# Side-chain swaps in a minibinder against a bacterial HTH cro/C1-type protein

The starting design was a 66-residue, three-helix minibinder, modelled with its second and third helices and their connecting loop lying against a bacterial HTH cro/C1-type domain-containing protein.

Target sequence: MDIRPIRSDEDHATALEEIERLWGADPDTDDGARLEILMMLVDAYEEANHPIPPSDPISAIEFMMDQRGLTRHDLEPMIGSRARVAEILNRKRALTLPMIRRLSEGLKIPVDILVRDYPVQRAA

Starting binder: MTLRERVDREVRKAREAGLMTEEESQIMLIDNGLPPRPGEKRSPEEERWIKRKILRELAMIARRAR

Co-folded model of the target and the binder:
């Protein structure tokens, strides 16, 4: 199996093209083994050179609302009044620990995601 | 088929195959940065990058299950 390290953005682009060519290859074939190794090499290169941070807690809440067809009204039992929900979703007020517990239970979002740091825009 | 449609299809396939729950798939998407962070400006290239990364992770999950 002729596999080479990825040491440049050019190598990375070439590897991405090869991954698309091999996409769907049967794992029990040489092409399947090649695909798997290339994916591992590309993942390592990208993590070292272009890491992508996880989404923040508010974006995660909005994502889950969209996935489940929920509205801001549906968040009121977890957060508080309509005004408080708007402040939270607009990042004008930080999530509190009780809100995080209720959101985790209600939306099935792990607490580890909801406690992540994010910028909050305070009034004034 | 767009890259996002490919992601959605592969998530559905993994869930239907019992390889991940709905909750696990949503966490995986969030942890790979699919939803943008507030105020984040993403180029179309960065959006493709994120989706390709997710597709590779889903492919690896499916292959390990064989």
């Amino acid at each position: 199996m002729d596999i080479r390290p990825i040491r440049s953005d050019e190598d990375h682009a070439t590897a991405l093209e090869e991954i698309e060519r091999l996409w769907g290859a049967d794992p029990d074939t040489d092409d399947g083994a090649r695909l798997e190794i290339l994916m591992m090499l590309v993942d390592a290169y990208e993590e070292a050179n272009h890491p992508i941070p996880p989404s923040d807690p508010i974006s995660a809440i909005e994502f889950m609302m969209d996935q489940r067809g929920l509205t801001r009204h549906d968040l009121e039992p977890m957060i508080g009044s309509r005004a408080r929900v708007a402040e939270i979703l607009n990042r004008k007020r930080a999530l509190t620990l009780p809100m995080i517990r209720r959101l985790s239970e209600g939306l099935k979002i792990p607490v580890d995601i909801l406690v992540r740091d994010y910028p909050v825009q305070r009034a004034a | 088929m767009t890259l996002r449609e490919r992601v959605d299809r592969e998530v559905r396939k993994a869930r239907e195959a019992g390889l991940m729950t709905e909750e696990e798939s949503q966490i995986m998407l969030i942890d790979n940065g699919l939803p943008p962070r507030p105020g984040e400006k993403r180029s179309p290239e960065e959006e493709r990058w994120i989706k390709r990364k997710i597709l590779r992770e889903l492919a690896m999950i499916a292959r390990r299950a064989r």

On the binder's second helix, Ile30 nestled against the target's Ala60, Phe63 and Ile113. The loop made backbone hydrogen bonds to target Ser55 and Ser59. The third helix covered target Trp23 and Met39 and reached the acids Asp43 and Glu46, while the first supplied a salt bridge to target Glu20.

Nothing here was measured: all structures were computed, and every binding outcome reflects a prediction model's assessment of the interface. Each variant was built on, and compared with, the best design up to that point, called the working design. Swaps always refer to binder residues.

## 1. L29S/R37E

L29S/R37E was a far poorer predicted binder than the starting design. In the binder, second-helix Leu29 had rested against target Phe63, and loop Arg37 against target Pro53 and Asp56. The variant could not be placed reliably. Lost hydrophobic contact or repulsion from target Asp56 could each have been responsible.

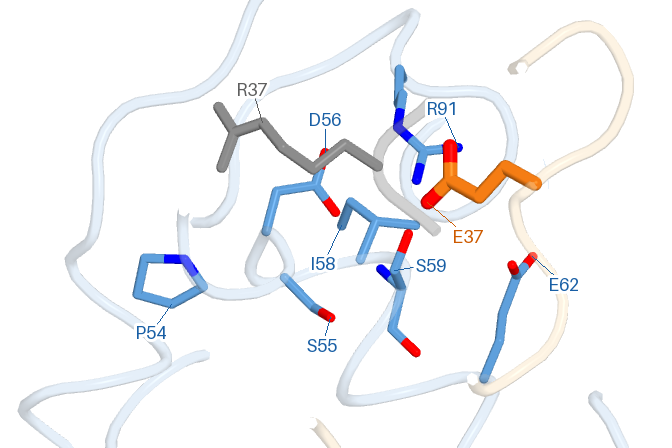
R37E overlaid on the earlier pose, with the old side chain gray, the new one orange, and target residues including Ser55, Asp56 and Arg91 blue. Dashes in these pictures mark polar contacts in a single prediction; the description keeps to bonds found in a majority of the models.

## 2. R56I

With R56I in the third helix, predicted binding was greatly reduced. Binder Arg56 had lain across target Met39 and Val42 while forming salt bridges with Asp43 and Glu46. Isoleucine offers neither that reach nor that charge, which may be why no dependable bound arrangement emerged.

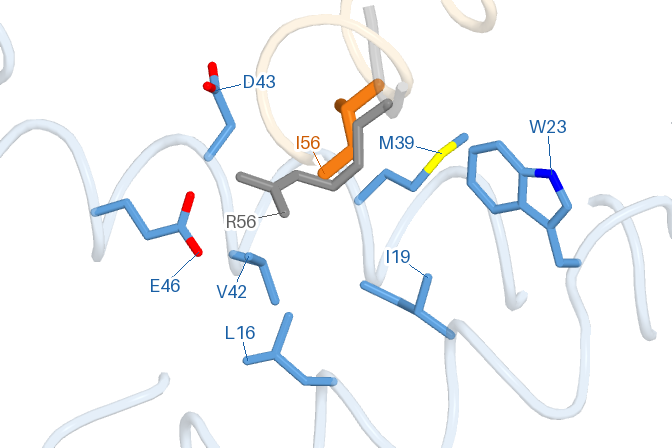
R56I with target Met39, Val42, Asp43 and Glu46.

## 3. G33Y

The loop swap G33Y was predicted to diminish binding. Glycine had only grazed target Pro53, Pro54 and Ser55, and tyrosine found no lasting partner. Nearby, binder Ile30 and Pro35 lost their backbone hydrogen bonds to target Ser55, and Pro35 its packing there. Glycine permits unusual backbone angles, so it probably helped by shaping the loop.

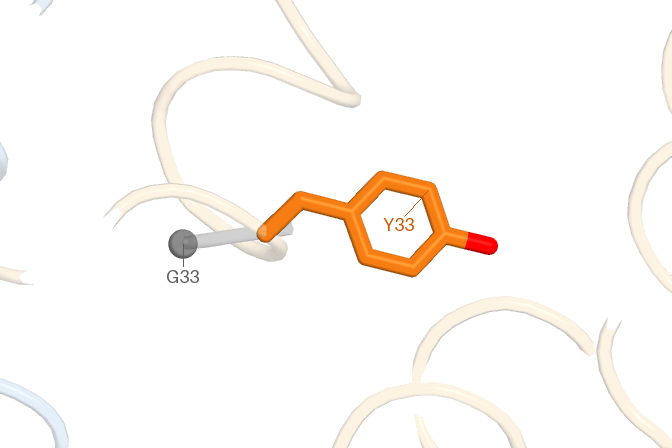
G33Y, with the old binder overlaid on the new pose and no target residue near enough to draw.

## 4. R56S

R56S made a much poorer predicted binder. The model found no convincing placement for it. Serine is polar, but presumably much too short to replace arginine's salt bridges to target Asp43 and Glu46 or its cover over Met39 and Val42.

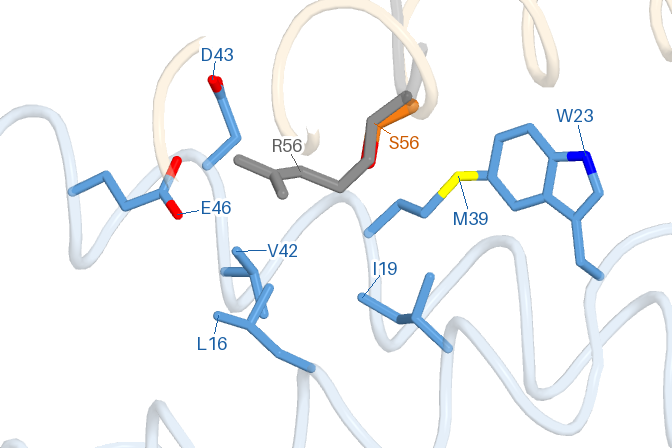
R56S among target Met39, Val42, Asp43 and Glu46.

## 5. R6K/I30K

The modelled interface deteriorated sharply with R6K/I30K, and the binder's position became uncertain. Binder Arg6 had paired with target Glu20, a role lysine might preserve. Replacing binder Ile30, however, introduced a charge where the target presented Ala60, Phe63 and Ile113. Burying an unpaired charge is costly, making I30K the likelier cause, though it was not tested alone.

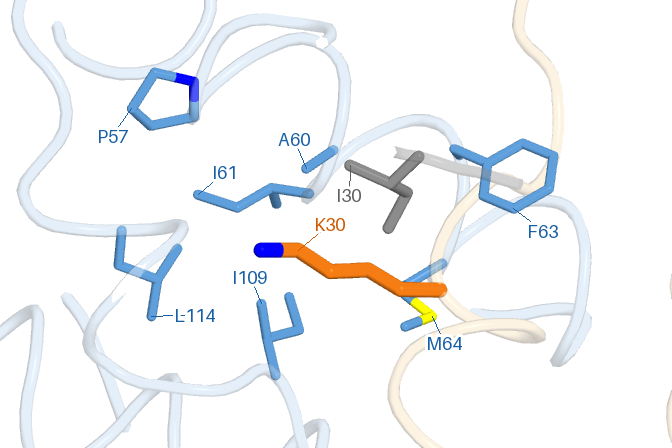
I30K overlaid on the earlier pose, beside target Ala60, Phe63 and Met64.

## 6. R37Q/R63N

Predicted binding was reduced by R37Q/R63N. In the binder's loop, Gln37 stayed against target Asp56 and exchanged contact with Pro53 for a hydrogen bond to the Pro54 backbone. On the third helix, Asn63 retained target Pro27 but lost arginine's hydrogen bonds to the Ala25 and Gly32 backbones. The loop also gained a backbone bond to target Ser55 and lost one to Ser59, so no single cause stood out.

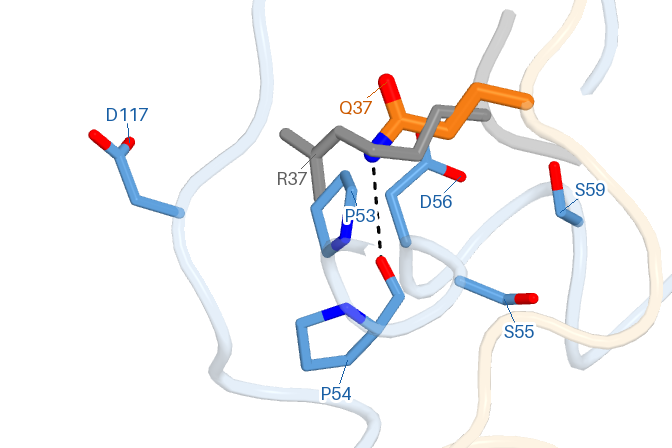
R37Q near target Pro53, Pro54 and Asp56.

## 7. D31R

The second-helix swap D31R was predicted to boost binding, and this variant became the working design. Aspartate had formed a salt bridge with target Arg116. Arginine paired with target Asp112 instead and also lay against Ile113, while binder Gln26 gained contact with target Gln67. Since both side chains found a charged partner, the added packing was a plausible source of the gain.

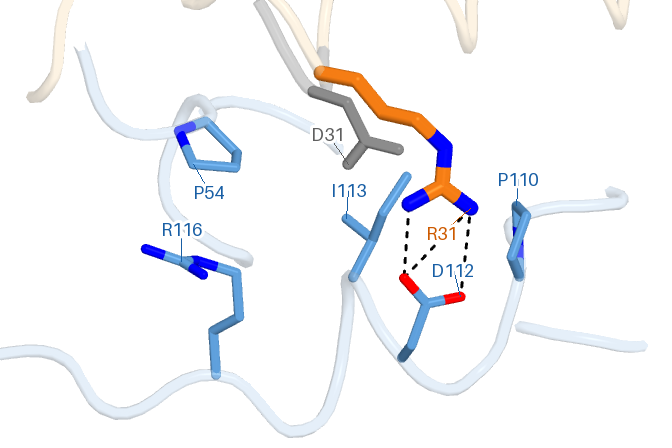
D31R with target Asp112, Ile113 and Arg116.

## 8. P35T/R63S

P35T/R63S ranked far lower than the new working design. In the loop, binder Thr35 kept the backbone bond to target Ser55, but packed against Ser59 in place of Ser55 and Phe63. Binder Arg63 had contacted target Pro27, bonded to the Gly32 backbone and paired with Glu36, whereas serine hardly reached that surface. Losses at both sites may have added up.

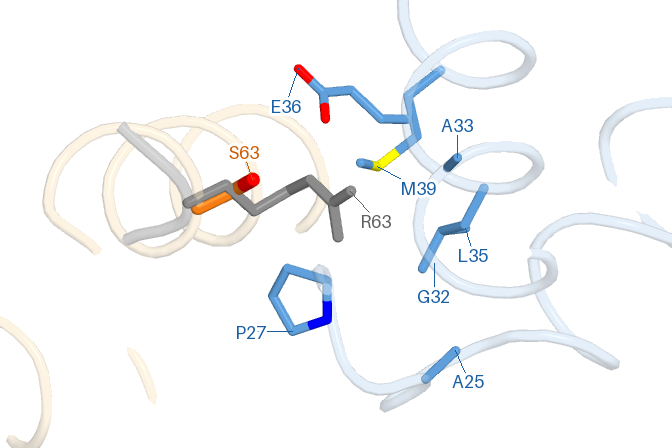
R63S facing target Pro27, Gly32 and Glu36.

## 9. R56N

R56N gave a poorer predicted binder. Asparagine still touched target Met39 but gave up Val42 and the salt bridges to Asp43 and Glu46; contacts also shifted along the binder's second helix and loop. Losing the charge pairs again seemed the likely cost. The drop was smaller than with isoleucine or serine, but this variant also carried D31R, so the comparison was not direct.

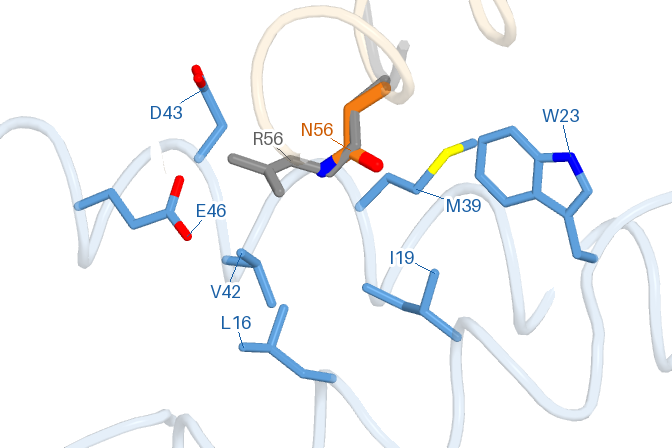
R56N beside target Met39, Asp43 and Glu46.

## 10. E23F/M60R

Predicted binding fell steeply with E23F/M60R. On the binder's second helix, Glu23 had formed a salt bridge with target Lys108; on the third, Met60 had leaned on target Glu36 and Met39. One swap removed a charge partner and the other put charge at a partly hydrophobic contact. Without a trustworthy model of the complex, neither could be singled out.

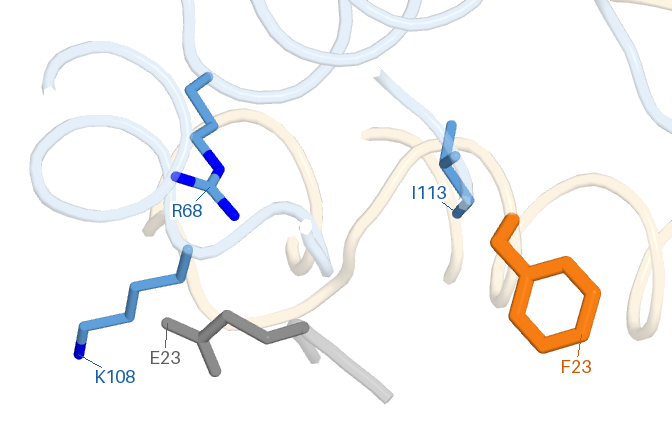
E23F overlaid on the earlier pose, near target Arg68, Lys108 and Ile113.

## 11. R31E/E57Q

R31E/E57Q left predicted binding essentially unchanged, and the working design stood. Binder Glu31 kept the packing against target Ile113 and switched the salt bridge from Asp112 to Arg116. Third-helix position 57 had no consistent contact before or after. Tolerance of this charge reversal suggested that length mattered more than charge sign at position 31.

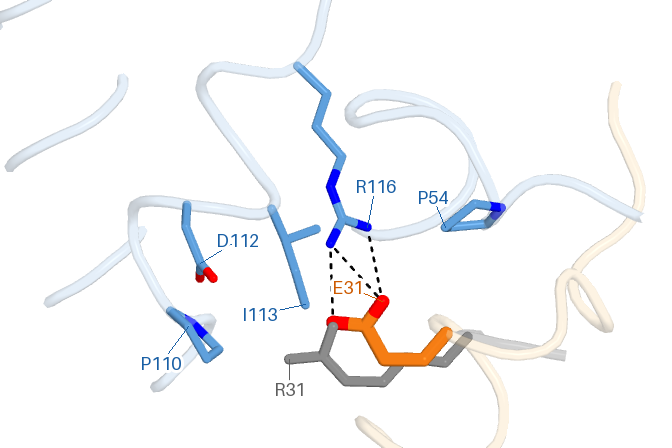
R31E with target Asp112, Ile113 and Arg116.

## 12. I27L/R31V

With I27L/R31V, both in the second helix, the modelled interface deteriorated. Binder Leu27 met target Pro110 just as isoleucine had. Binder Val31 lost the salt bridge to target Asp112 and only brushed Pro54 and Ile113. This fitted a preference for a long, charged residue at 31, although I27L may have contributed.

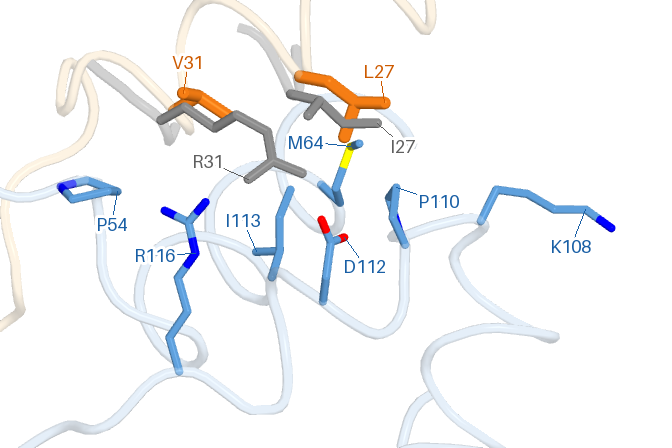
R31V and I27L near target Pro110, Asp112 and Ile113.

## 13. P38R/A59E

P38R/A59E was a better predicted binder, and both swaps were carried forward. In the loop, binder Arg38 added a backbone hydrogen bond to target Asp56 and stayed against Arg91 despite their like charges. On the third helix, Glu59 retained alanine's contacts with target Trp23 and Met39, while binder Leu55 slipped off Trp23. Replacing proline frees a backbone NH, which might explain the new bond, but neither swap was tested separately.

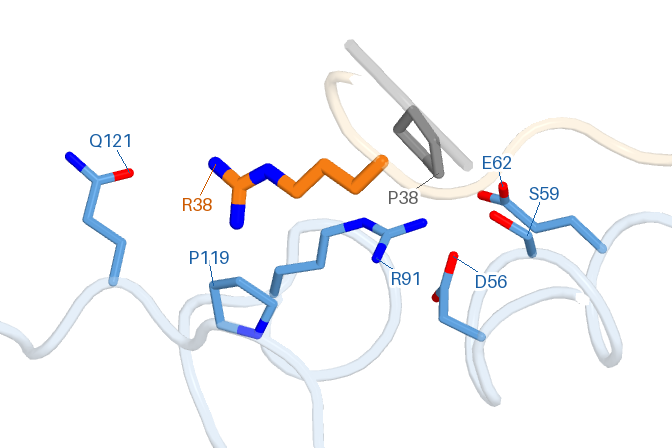
P38R beside target Asp56, Ser59 and Arg91.

## 14. E23W/K53V

E23W/K53V was predicted to diminish binding severely, and its bound position could not be established. Binder Glu23 had rested on target Lys108, while third-helix Lys53 had only skirted target Glu46 and Ile52. A bulky aromatic at 23 may have fitted poorly, as in variant 10, but a second swap clouded both cases.

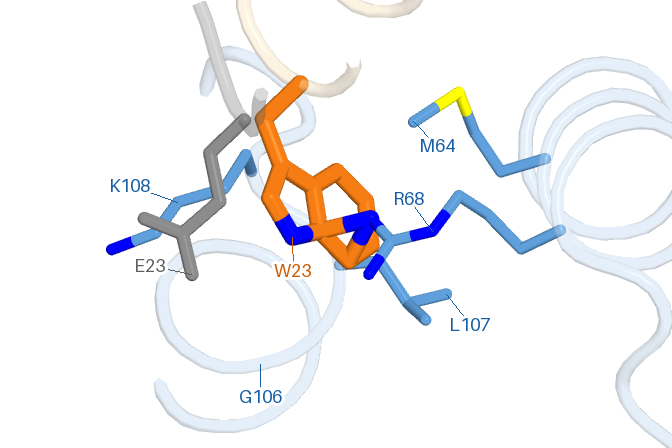
E23W near target Arg68, Leu107 and Lys108.

## 15. E24Q/W49R

Predicted binding was improved by E24Q/W49R, and both swaps joined the working design. Second-helix position 24 made no regular contact in either form. On the third helix, binder Arg49 kept tryptophan's contacts with target Glu46 and His50 but dropped His12.

In the binder's loop, Pro35 gained packing against target Ser59 as Pro36 lost its bond there. Binder Arg37 bonded to the target's Asp117 backbone, though it also neared the like-charged Arg116. Both swaps made the binder more positive, which may have suited the target's acidic face; the contacts alone did not settle the cause.

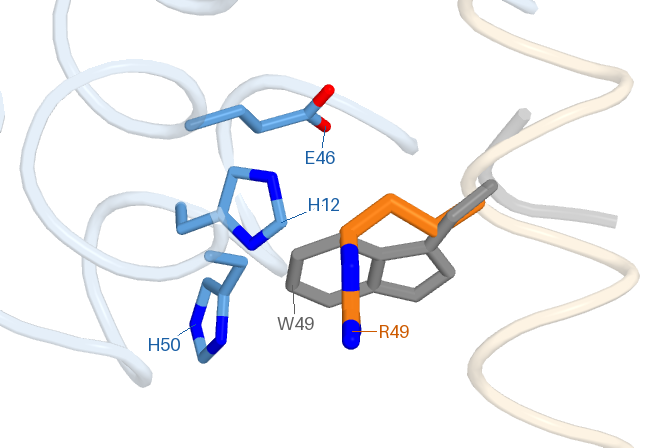
W49R with target His12, Glu46 and His50.

## 16. P35H

The loop variant P35H ranked lower. Histidine preserved the backbone bond to target Ser55 and the contact with Phe63, but lost proline's packing against Ser55 and Ser59. Binder Arg37 also left target Ser55. Gains elsewhere, including a salt bridge from binder Arg66 to target Asp26, did not compensate. Proline's compact, rigid ring probably fitted this surface more closely.

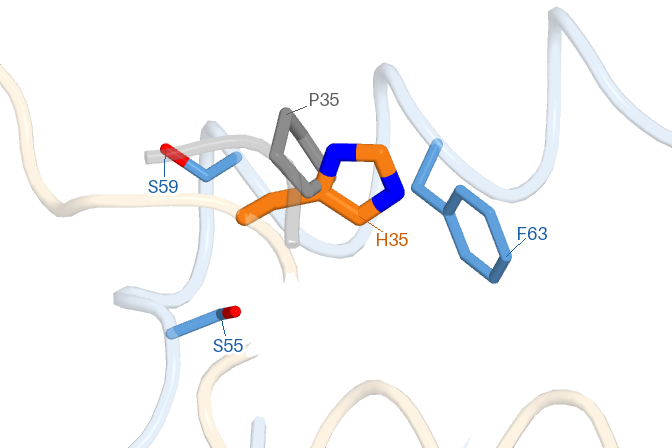
P35H against target Ser55, Ser59 and Phe63.

## 17. P35A/R52Q

P35A/R52Q reduced predicted binding. Like histidine, binder Ala35 held the backbone bond and the contact with target Phe63 but no longer packed against Ser55 or Ser59. Binder Arg37 lost target Pro53. Third-helix position 52 remained at the fringe of target Leu16, leaving the missing proline as the more plausible cause.

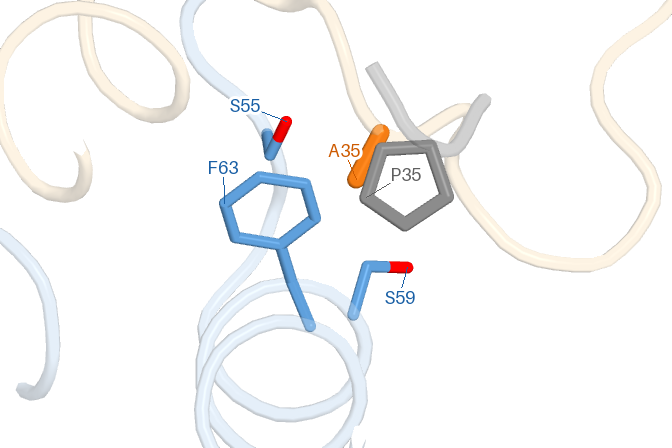
P35A beside target Ser55, Ser59 and Phe63.

## 18. E23L/E46R

The modelled interface deteriorated with E23L/E46R. Binder Leu23 still lay against target Lys108, and third-helix Arg46 reached target Ile52, where glutamate had made no stable contact. Elsewhere, binder Pro36 regained its bond to target Ser59, while binder Arg56 lost target Val42. These mixed changes did not clearly explain the decline.

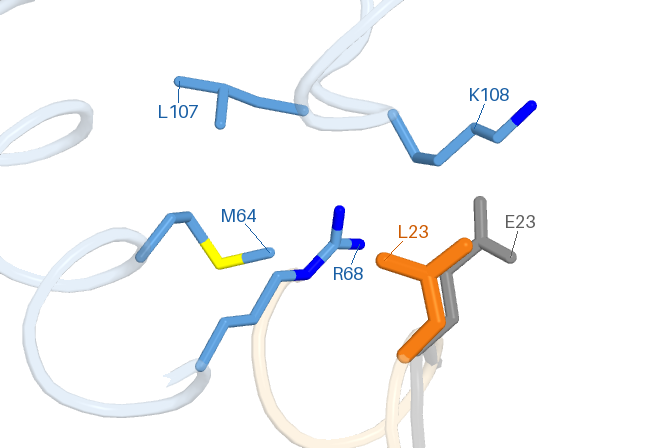
E23L near target Arg68 and Lys108, with the old binder overlaid on the new pose.

## The final design

The best design was variant 15, carrying E24Q/D31R/P38R/W49R/A59E. It was a far better predicted binder than the starting design, and its interface was modelled with confidence.

Final binder: MTLRERVDREVRKAREAGLMTEEQSQIMLIRNGLPPRRGEKRSPEEERRIKRKILRELEMIARRAR

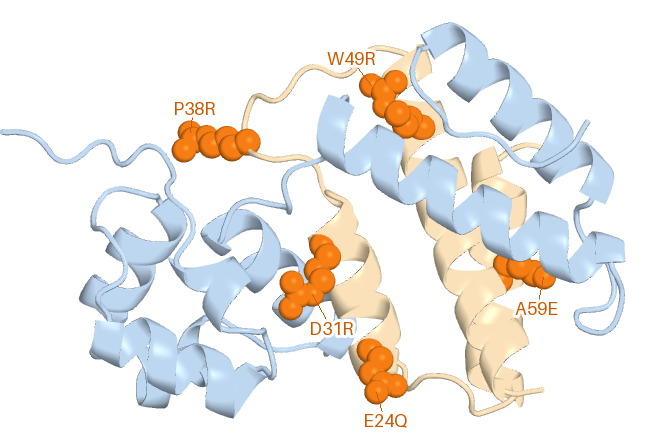
The whole final complex, with the target pale blue, the binder pale orange, and side chains that differ from the start as orange spheres.

## What this target wants from a binder

On the binder's third helix, the predictions favored long, positive side chains facing the target's acids. Arg56 was the clearest case, spanning target Met39 and Val42 to reach Asp43 and Glu46. Binder Arg63, near target Glu36, and binder Arg49, near target Glu46, had support only from paired swaps. Binder Leu55, Glu59 and Met60 covered the target's Trp23 and Met39 patch.

On the second helix, the favored designs kept hydrophobic Leu29 and Ile30 against target Phe63. Position 31 did best with a long, charged residue able to touch target Ile113 while pairing with Asp112 or Arg116. In the binder's loop, the predictions preferred Gly33 and Pro35, apparently for a close fit along target Ser55, and accepted Arg38 with its backbone bond to target Asp56.

The predictions argued against shorter, neutral residues at binder position 56 and against replacing that glycine or proline. With less certainty, because the swaps came in pairs, they also disfavored polar or charged residues at 29 and 30, hydrophobic residues at 23, and loss of arginine at 37 or 63.